A helical surface that mixes small and greasy side chains with arginines and glutamates poses a double problem: a binder must cover the nonpolar patches while finding acceptable neighbors for charges of both signs. Our site of this kind lies on muconolactone Delta-isomerase from Actinomycetes, and the binder is a nanobody. All structures and outcomes here come from computation, and none has been measured.

Target sequence: MDFLVEIAVALPAGMPVAERAALLERERQRGSELRAAGTLERIWRLPGRLANVGIWTTPDAEALHAALTSLPVWPHAEITVTVLARHPLEGALDGEDRAAG

Starting nanobody: QVQLQESGGGLVQAGGSLRLSCAASGYLSSDYVEGWYRQAPGKEREFVAAISHDGETGYADSVKGRFTISRDNAKNTVYLQMNSLKPEDTAVYYCAAIDAYFGYESYWGQGTQVTVSS

Folding the sequences together gives this model.
Amino acid sequence: MDFLVEIAVALPAGMPVAERAALLERERQRGSELRAAGTLERIWRLPGRLANVGIWTTPDAEALHAALTSLPVWPHAEITVTVLARHPLEGALDGEDRAAG
Amino acid sequence: QVQLQESGGGLVQAGGSLRLSCAASGYLSSDYVEGWYRQAPGKEREFVAAISHDGETGYADSVKGRFTISRDNAKNTVYLQMNSLKPEDTAVYYCAAIDAYFGYESYWGQGTQVTVSS
């Protein structure tokens, strides 16, 4: 199943840079694992916000929740999830390039 | 895109000093926190020191008071001055620029070996 996930992070005011840097590295490492596993398919920065939006792929909502709560930034995160279904046009676009061959 | 190149590692006696340099090729926006991390054999990589785009610095407890991070914006280079080195500081030292917006994009150097003999 595919999900559109927005993650907005609000760190405590005055968090020391050392603590923030350590958290960022842990977050980077966990995110890299999720990308390698195919769970986090694609991610975009939201300009002007401490936030991102991504396409997450898991078997079900319970697996998605487990993946999201495994993020080191989870305690500081506001998360919005939208379930996605495949649009028929995606198949048509894929066939266009091959038919032109 | 951005490449990071460390230099300044080597072999030094306990109590000695080394200065590591990390030169960045390309533009690093204010969206990145620059820092140093180290990894000793058989251990996980650990945070050493960080500097934010606005110049705030921070250190791991194990190096506080002995190491100093700084940046020369004109040279696009971050430095780690390491004083009073101990054998436990022996590790491969990596410079990194990590996305401050908790994205999963980061740039890492190849690492430079620091060996502190007793």
């Amino acid at each position: 199943m595919d999900f559109l996930v927005e993650i907005a992070v609000a760190l405590p005011a005055g968090m020391p840079v050392a603590e923030r840097a350590a958290l960022l590295e842990r977050e980077r490492q966990r995110g890299s694992e999720l990308r390698a596993a195919g769970t986090l398919e694609r991610i975009w920065r939201l300009p002007g916000r401490l936030a991102n939006v991504g396409i997450w792929t898991t078997p079900d909502a319970e697996a998605l929740h487990a993946a999201l709560t495994s993020l080191p930034v989870w305690p500081h995160a506001e998360i919005t999830v939208t379930v996605l279904a495949r649009h028929p046009l995606e198949g048509a676009l894929d066939g266009e390039d091959r038919a032109a061959g | 895109q951005v490449q990071l190149q460390e230099s300044g590692g080597g072999l030094v006696q306990a109590g000695g000093s080394l200065r590591l340099s990390c030169a960045a090729s390309g533009y690093l926006s204010s969206d990145y926190v620059e820092g140093w991390y180290r990894q000793a054999p058989g251990k996980e990589r650990e945070f050493v020191a960080a500097i934010s785009h606005d110049g705030e610095t921070g250190y791991a407890d194990s190096v506080k008071g002995r190491f100093t991070i700084s940046r020369d914006n004109a040279k696009n280079t971050v430095y780690l001055q390491m004083n009073s080195l101990k054998p436990e500081d022996t590790a491969v030292y990596y410079c990194a620029a990590i996305d401050a917006y908790f994205g999963y994009e980061s740039y890492w150097g190849q690492g430079t070996q620091v060996t502190v003999s007793s």

Numbering runs sequentially along each chain, not by an antibody scheme. At the start, the binder's framework residues Tyr37 and Phe47 rest on the target helix around Ala21, and its CDR2 residue Glu56 meets target Val17 and Arg20. CDR3 stretches from target Leu24 to Leu50, and binder Asp31 and Asp99 pair with target Arg45. Each variant is made from, and compared with, the best design so far.

We begin in CDR3 with I98N, replacing an isoleucine that packs against target Leu24 and Glu25. The variant is classified as affinity-reducing in the prediction. No reliable pose emerges. Asparagine may be too polar to replace the packing and too short to find a compensating hydrogen bond.

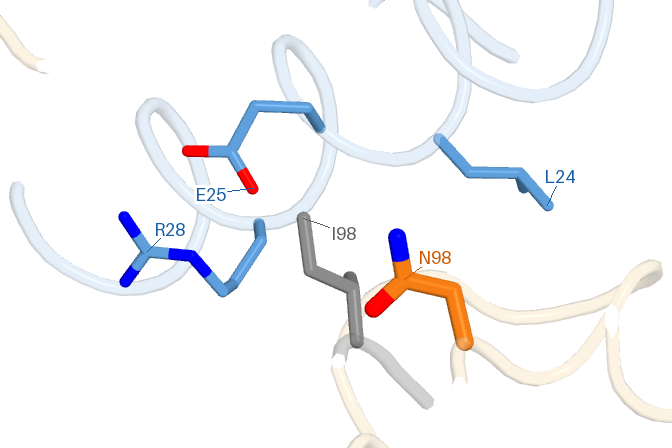
I98N with target Leu24, Glu25 and Arg28; in close-ups the old side chain is gray, the new one orange and the target's residues blue. Here and below, any dashes link polar atoms that lie close in one sampled model; only those that persist from model to model count as bonds in the text.

S52D+I98V shortens the same isoleucine and replaces a CDR2 serine that grazes target Val17 and Arg20. For binding to the target, the pair is predicted to be neutral. Asp52 packs on Val17 and forms a salt bridge with Arg20, while Val98 keeps only Leu24. Binder Phe47 loses Ala21, and Glu56 loses its hydrogen bond to the Val17 backbone, so gains and losses may cancel.

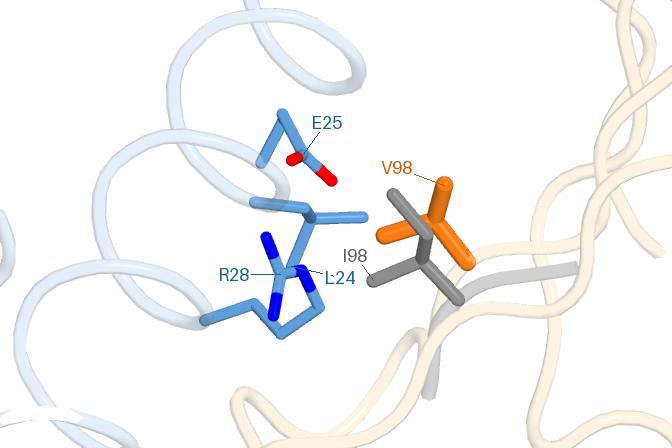
I98V with target Leu24, Glu25 and Arg28.

I98Q puts a longer amide in place of the isoleucine lying on target Leu24 and Glu25. The bottom line is that predicted binding is essentially unaffected. Gln98 hydrogen-bonds to Glu25, which suggests that a polar residue can make up for lost packing if it reaches a partner.

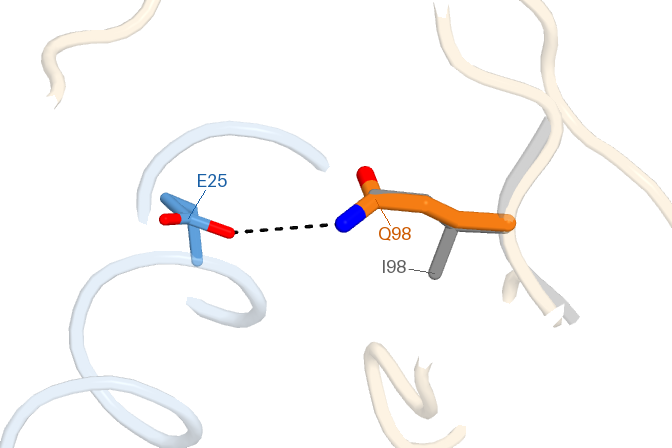
I98Q with target Glu25, the old binder laid onto the new pose.

A100S+S106Y changes two CDR3 residues that only brush the target, at Leu24 and Arg28 respectively. The prediction classes this variant as affinity-reducing. It has no convincing pose, and this comparison cannot separate the added hydroxyl at 100 from the added ring at 106.

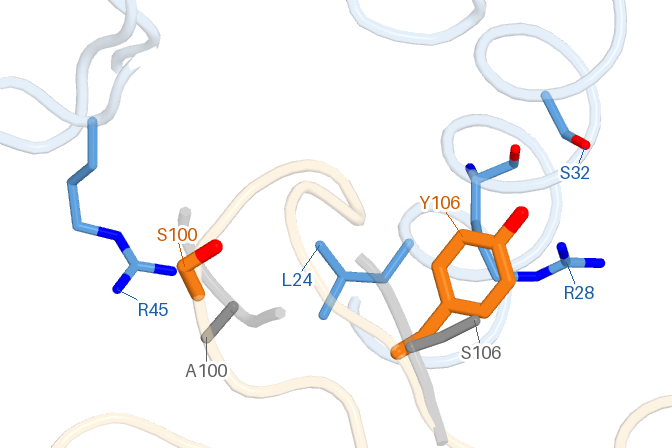
S106Y and A100S laid onto the earlier pose, with target Leu24, Arg28, Ser32 and Arg45.

A100W+Y104Q enlarges the alanine near target Leu24 and removes a CDR3 tyrosine that hydrogen-bonds to target Glu27 and packs on Glu27, Arg28, Gly31, Leu40 and Ile43. For binding, the combination is computed to be neutral. Trp100 lies against Arg20, Gln104 barely reaches target Ile43 and Arg45, and binder Tyr101 leaves Arg49. One ring's new packing may offset the other's removal.

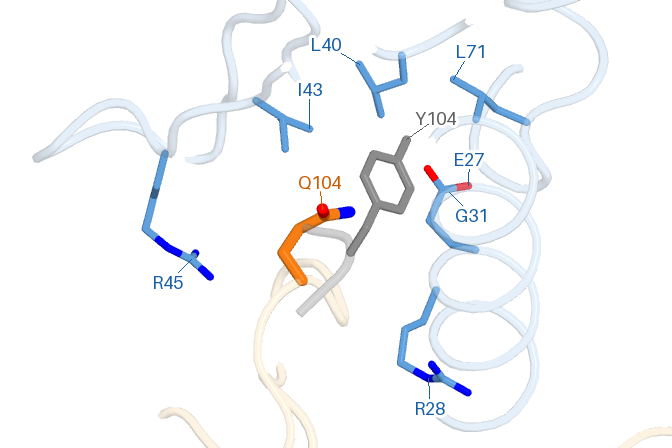
Y104Q with target Glu27, Arg28, Gly31, Leu40, Ile43, Arg45 and Leu71.

G58S+Y101G adds a side chain in CDR2, where glycine skims target Val17 and Ala18, and removes a CDR3 ring from target Arg49 and Leu50. The upshot is poorer predicted binding. The model cannot place this variant with confidence, and either substitution could be responsible.

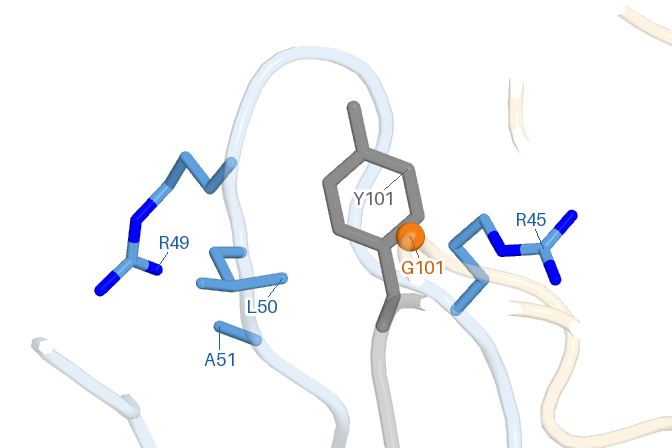
Y101G laid onto the earlier pose, with target Arg45, Arg49, Leu50 and Ala51.

D31F replaces the CDR1 aspartate that forms a salt bridge with target Arg45. Its predicted classification is affinity-reducing. No dependable pose is found, plausibly because phenylalanine adds bulk beside the arginine and offers no countercharge.

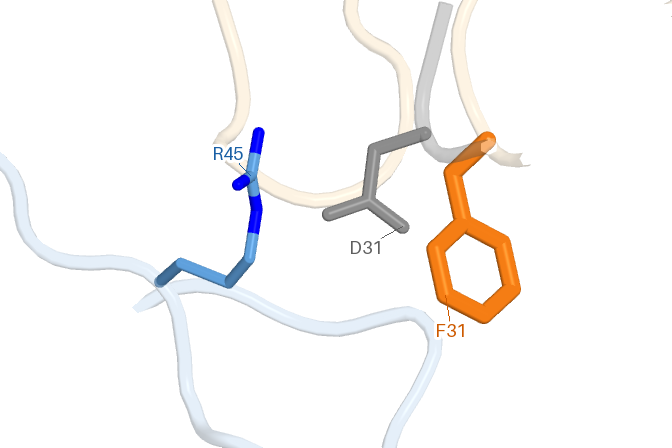
D31F laid onto the earlier pose, with target Arg45.

Y101R puts a positive charge in place of the ring on target Arg49 and Leu50. For binding to the target, it is expected to be neutral. Arg101 only grazes Leu50, and the pose shifts. Binder Val33 and Ser52 gain Val17, and the binder's own Arg45 pairs with target Glu25. In exchange, binder Phe47 loses Ala21, Ile98 loses Leu24, and Asp99 loses its salt bridge.

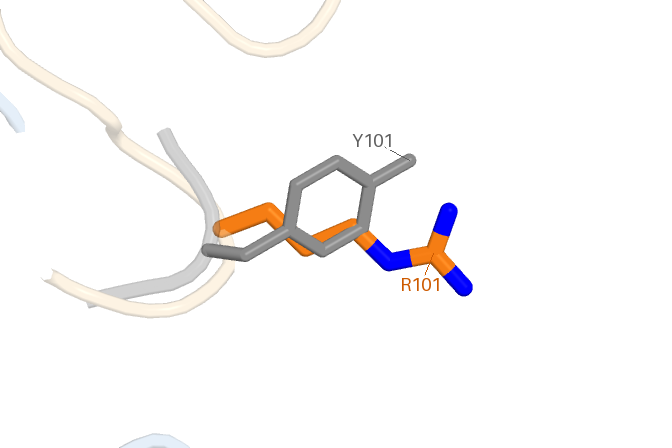
Y101R, the old binder laid onto the new pose, with no target residue close enough to draw.

Y101G alone strips that tyrosine from target Arg49 and Leu50. The net result is little change in predicted binding. Gly101 makes only glancing contact with target Leu50 and Ala51. The ring thus seems dispensable, which points to G58S as the likelier cause of the earlier pair's decline.

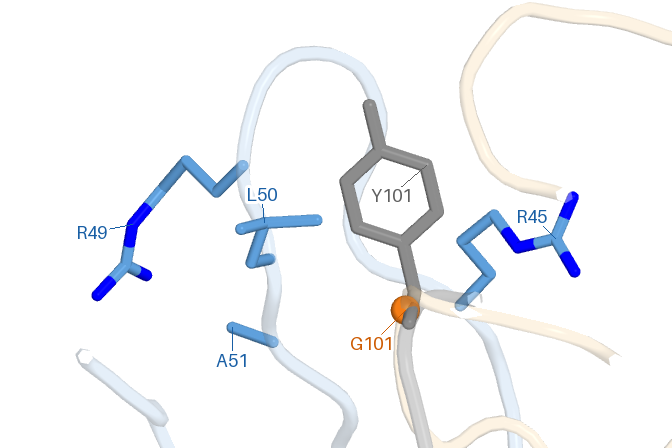
Y101G with target Arg45, Arg49, Leu50 and Ala51.

A100R puts a long, charged side chain where alanine brushes target Leu24. It is classified as affinity-enhancing in the prediction and becomes the best design so far. Arg100 sits near the like charge of target Arg20, and binder Tyr101 loses Arg49. These contacts do not explain the gain.

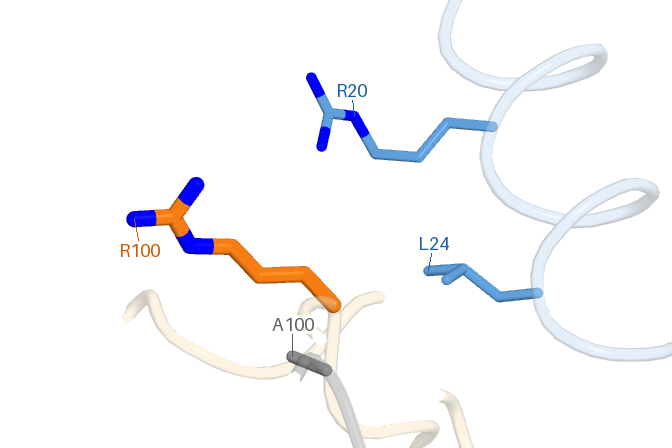
A100R with target Arg20 and Leu24.

D99S+G103A removes a CDR3 salt bridge to target Arg45 and adds a methyl group to a glycine that skims target Leu24 and Arg28. For binding, the pair is predicted to be beneficial, and both substitutions are carried forward. Ser99 hardly touches Leu24, whereas Ala103 packs on Leu24 and Glu27. Binder Tyr104 gains a hydrogen bond to the Glu27 backbone, and Phe102 leaves target Val9. The loop may fit the helix more snugly, though neither substitution can be credited alone.

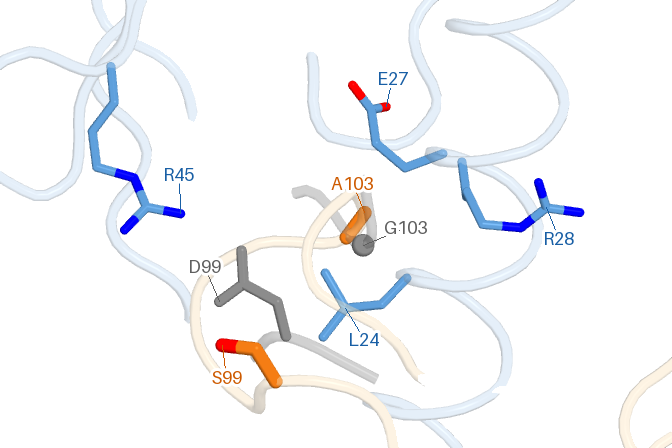
G103A and D99S with target Leu24, Glu27, Arg28 and Arg45.

G58D introduces a carboxylate at the glycine beside target Val17 and Ala18. The bottom line is much poorer predicted binding. No credible pose remains. Taken with the serine variant, this suggests that there is little room for a side chain, or that the backbone needs glycine's freedom.

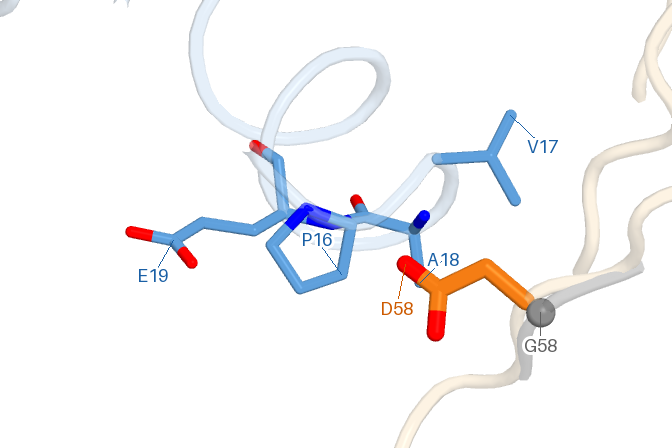
G58D laid onto the earlier pose, with target Pro16, Val17, Ala18 and Glu19.

V33I lengthens a CDR1 valine that, in the current model, only just reaches target Val17. The prediction classes it as affinity-enhancing, and it is kept. Ile33 packs on Val17 and Arg20. The extra carbon probably fills a gap, outweighing the loss of a salt bridge that binder Arg45 had been making with target Glu25.

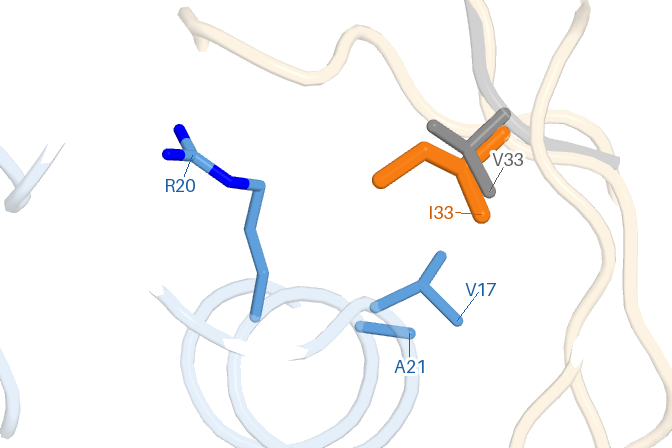
V33I with target Val17, Arg20 and Ala21.

Y104R replaces the tyrosine that now packs on target Arg28 and hydrogen-bonds to the Glu27 backbone. For binding to the target, it is predicted to be strongly detrimental. The model finds no reliable pose. Glutamine was tolerated here alongside Trp100, so a positive charge near Arg28 may matter more than the missing ring.

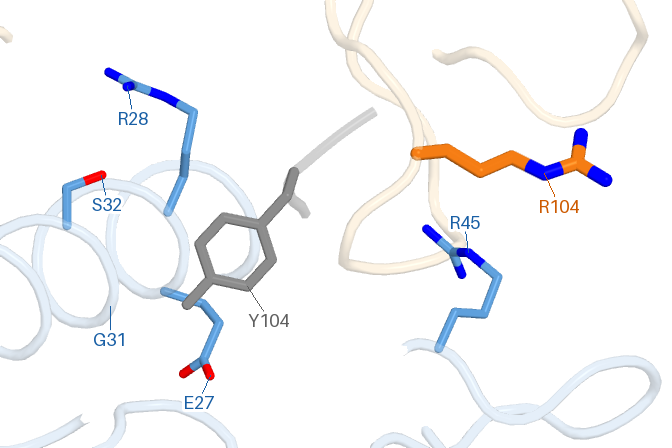
Y104R laid onto the earlier pose, with target Glu27, Arg28, Gly31, Ser32 and Arg45.

I33F puts an aromatic ring in place of the isoleucine on target Val17 and Arg20. The upshot is improved predicted binding, and this becomes the best design so far. Phe33 extends the packing to target Ala21 and Leu24. Binder Ala50 and Ser52 settle on Val17, and binder Arg45 regains Glu25, although Trp108 loses it. The ring seems broad enough to cover the nonpolar strip running along the helix.

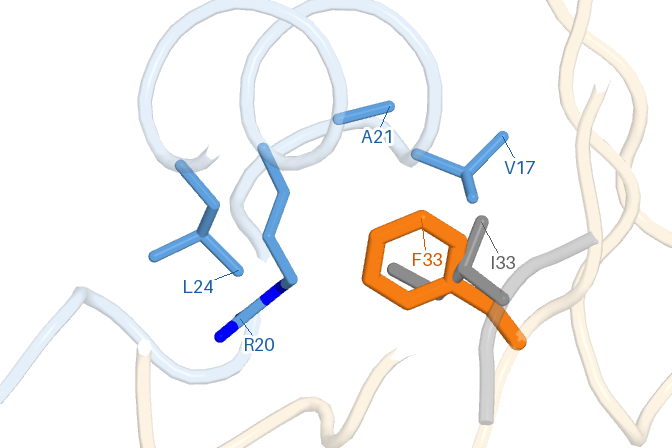
I33F with target Val17, Arg20, Ala21 and Leu24.

G58D is now tried with Phe33 present, the glycine still skimming target Val17 and Ala18. The variant is classified as strongly affinity-reducing in the prediction. Again it has no trustworthy pose, so better packing nearby does not appear to make aspartate acceptable.

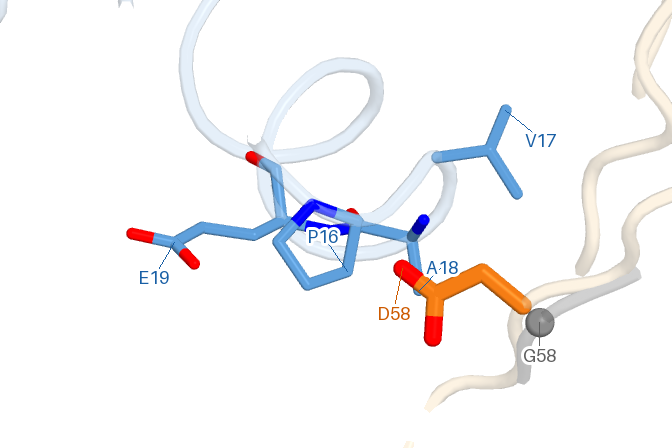
G58D laid onto the preceding design's pose, with target Pro16, Val17, Ala18 and Glu19.

S106R replaces the CDR3 serine that lightly touches target Arg28. For binding, it is computed to be strongly detrimental. The binder cannot be placed with confidence, perhaps because the new side chain both crowds and repels Arg28.

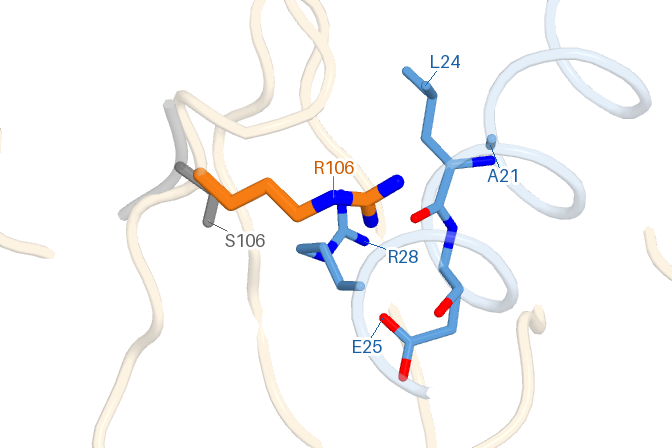
S106R laid onto the earlier pose, with target Ala21, Leu24, Glu25 and Arg28.

S106Y puts an uncharged ring at the same serine beside target Arg28. The net result is poorer predicted binding. Tyr106 packs on Arg28, but binder Ile98 loses the contact it had been making there, so the ring may simply displace a useful neighbor. This substitution could also have contributed to the decline of A100S+S106Y.

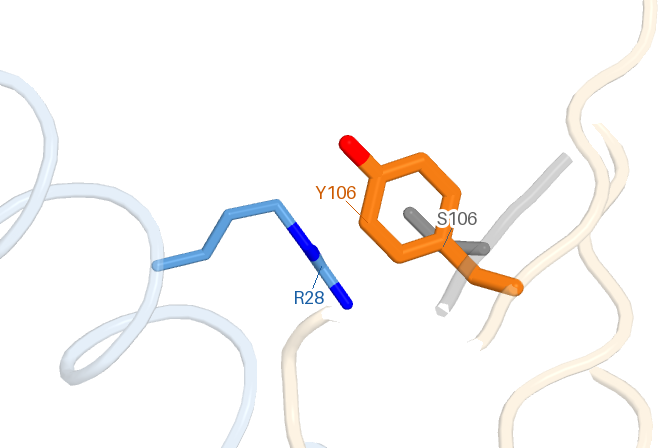
S106Y with target Arg28.

The best design overall carries V33F+D99S+A100R+G103A. It is predicted to bind far better than the starting nanobody, and its interface is modelled with confidence.

Final sequence: QVQLQESGGGLVQAGGSLRLSCAASGYLSSDYFEGWYRQAPGKEREFVAAISHDGETGYADSVKGRFTISRDNAKNTVYLQMNSLKPEDTAVYYCAAISRYFAYESYWGQGTQVTVSS

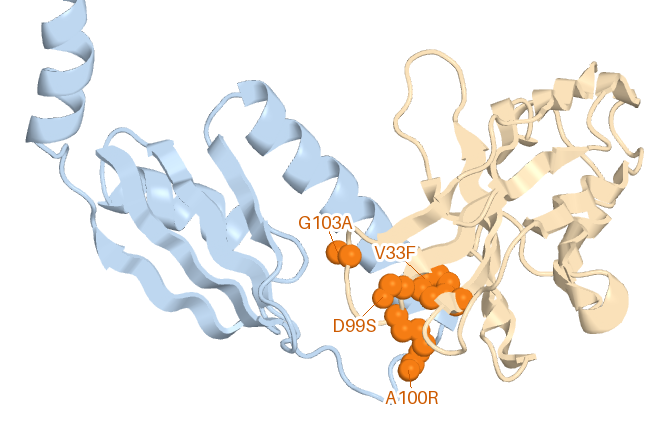
The final complex, with the target pale blue, the binder pale orange and the side chains that differ from the start as orange spheres.

What does this target want? The predictions favor broad nonpolar cover of its helix from Val17 to Leu24, with phenylalanine preferred to isoleucine, and isoleucine to valine, at binder position 33. Binder Tyr37, Phe47 and Glu56 add packing and hydrogen bonds along that helix, and binder Arg45 pairs with target Glu25.

In CDR3, the predictions favor arginine at 100, which in the final model packs on target Arg20 and makes a backbone hydrogen bond with it despite their like charges. They also favor Ser99 together with Ala103. Binder Ile98, Ala103 and Tyr104 hold the target around Glu27 and Arg28, while Phe102 and Glu105 engage target Arg45 through packing and, for the glutamate, a salt bridge. Position 101 appears permissive.

The predictions argue for keeping glycine at binder position 58 and a small residue at 106. They argue against asparagine at 98, phenylalanine at 31 and, most strongly, aspartate at 58 or arginine at 104 or 106, where it would sit beside the target's Arg28.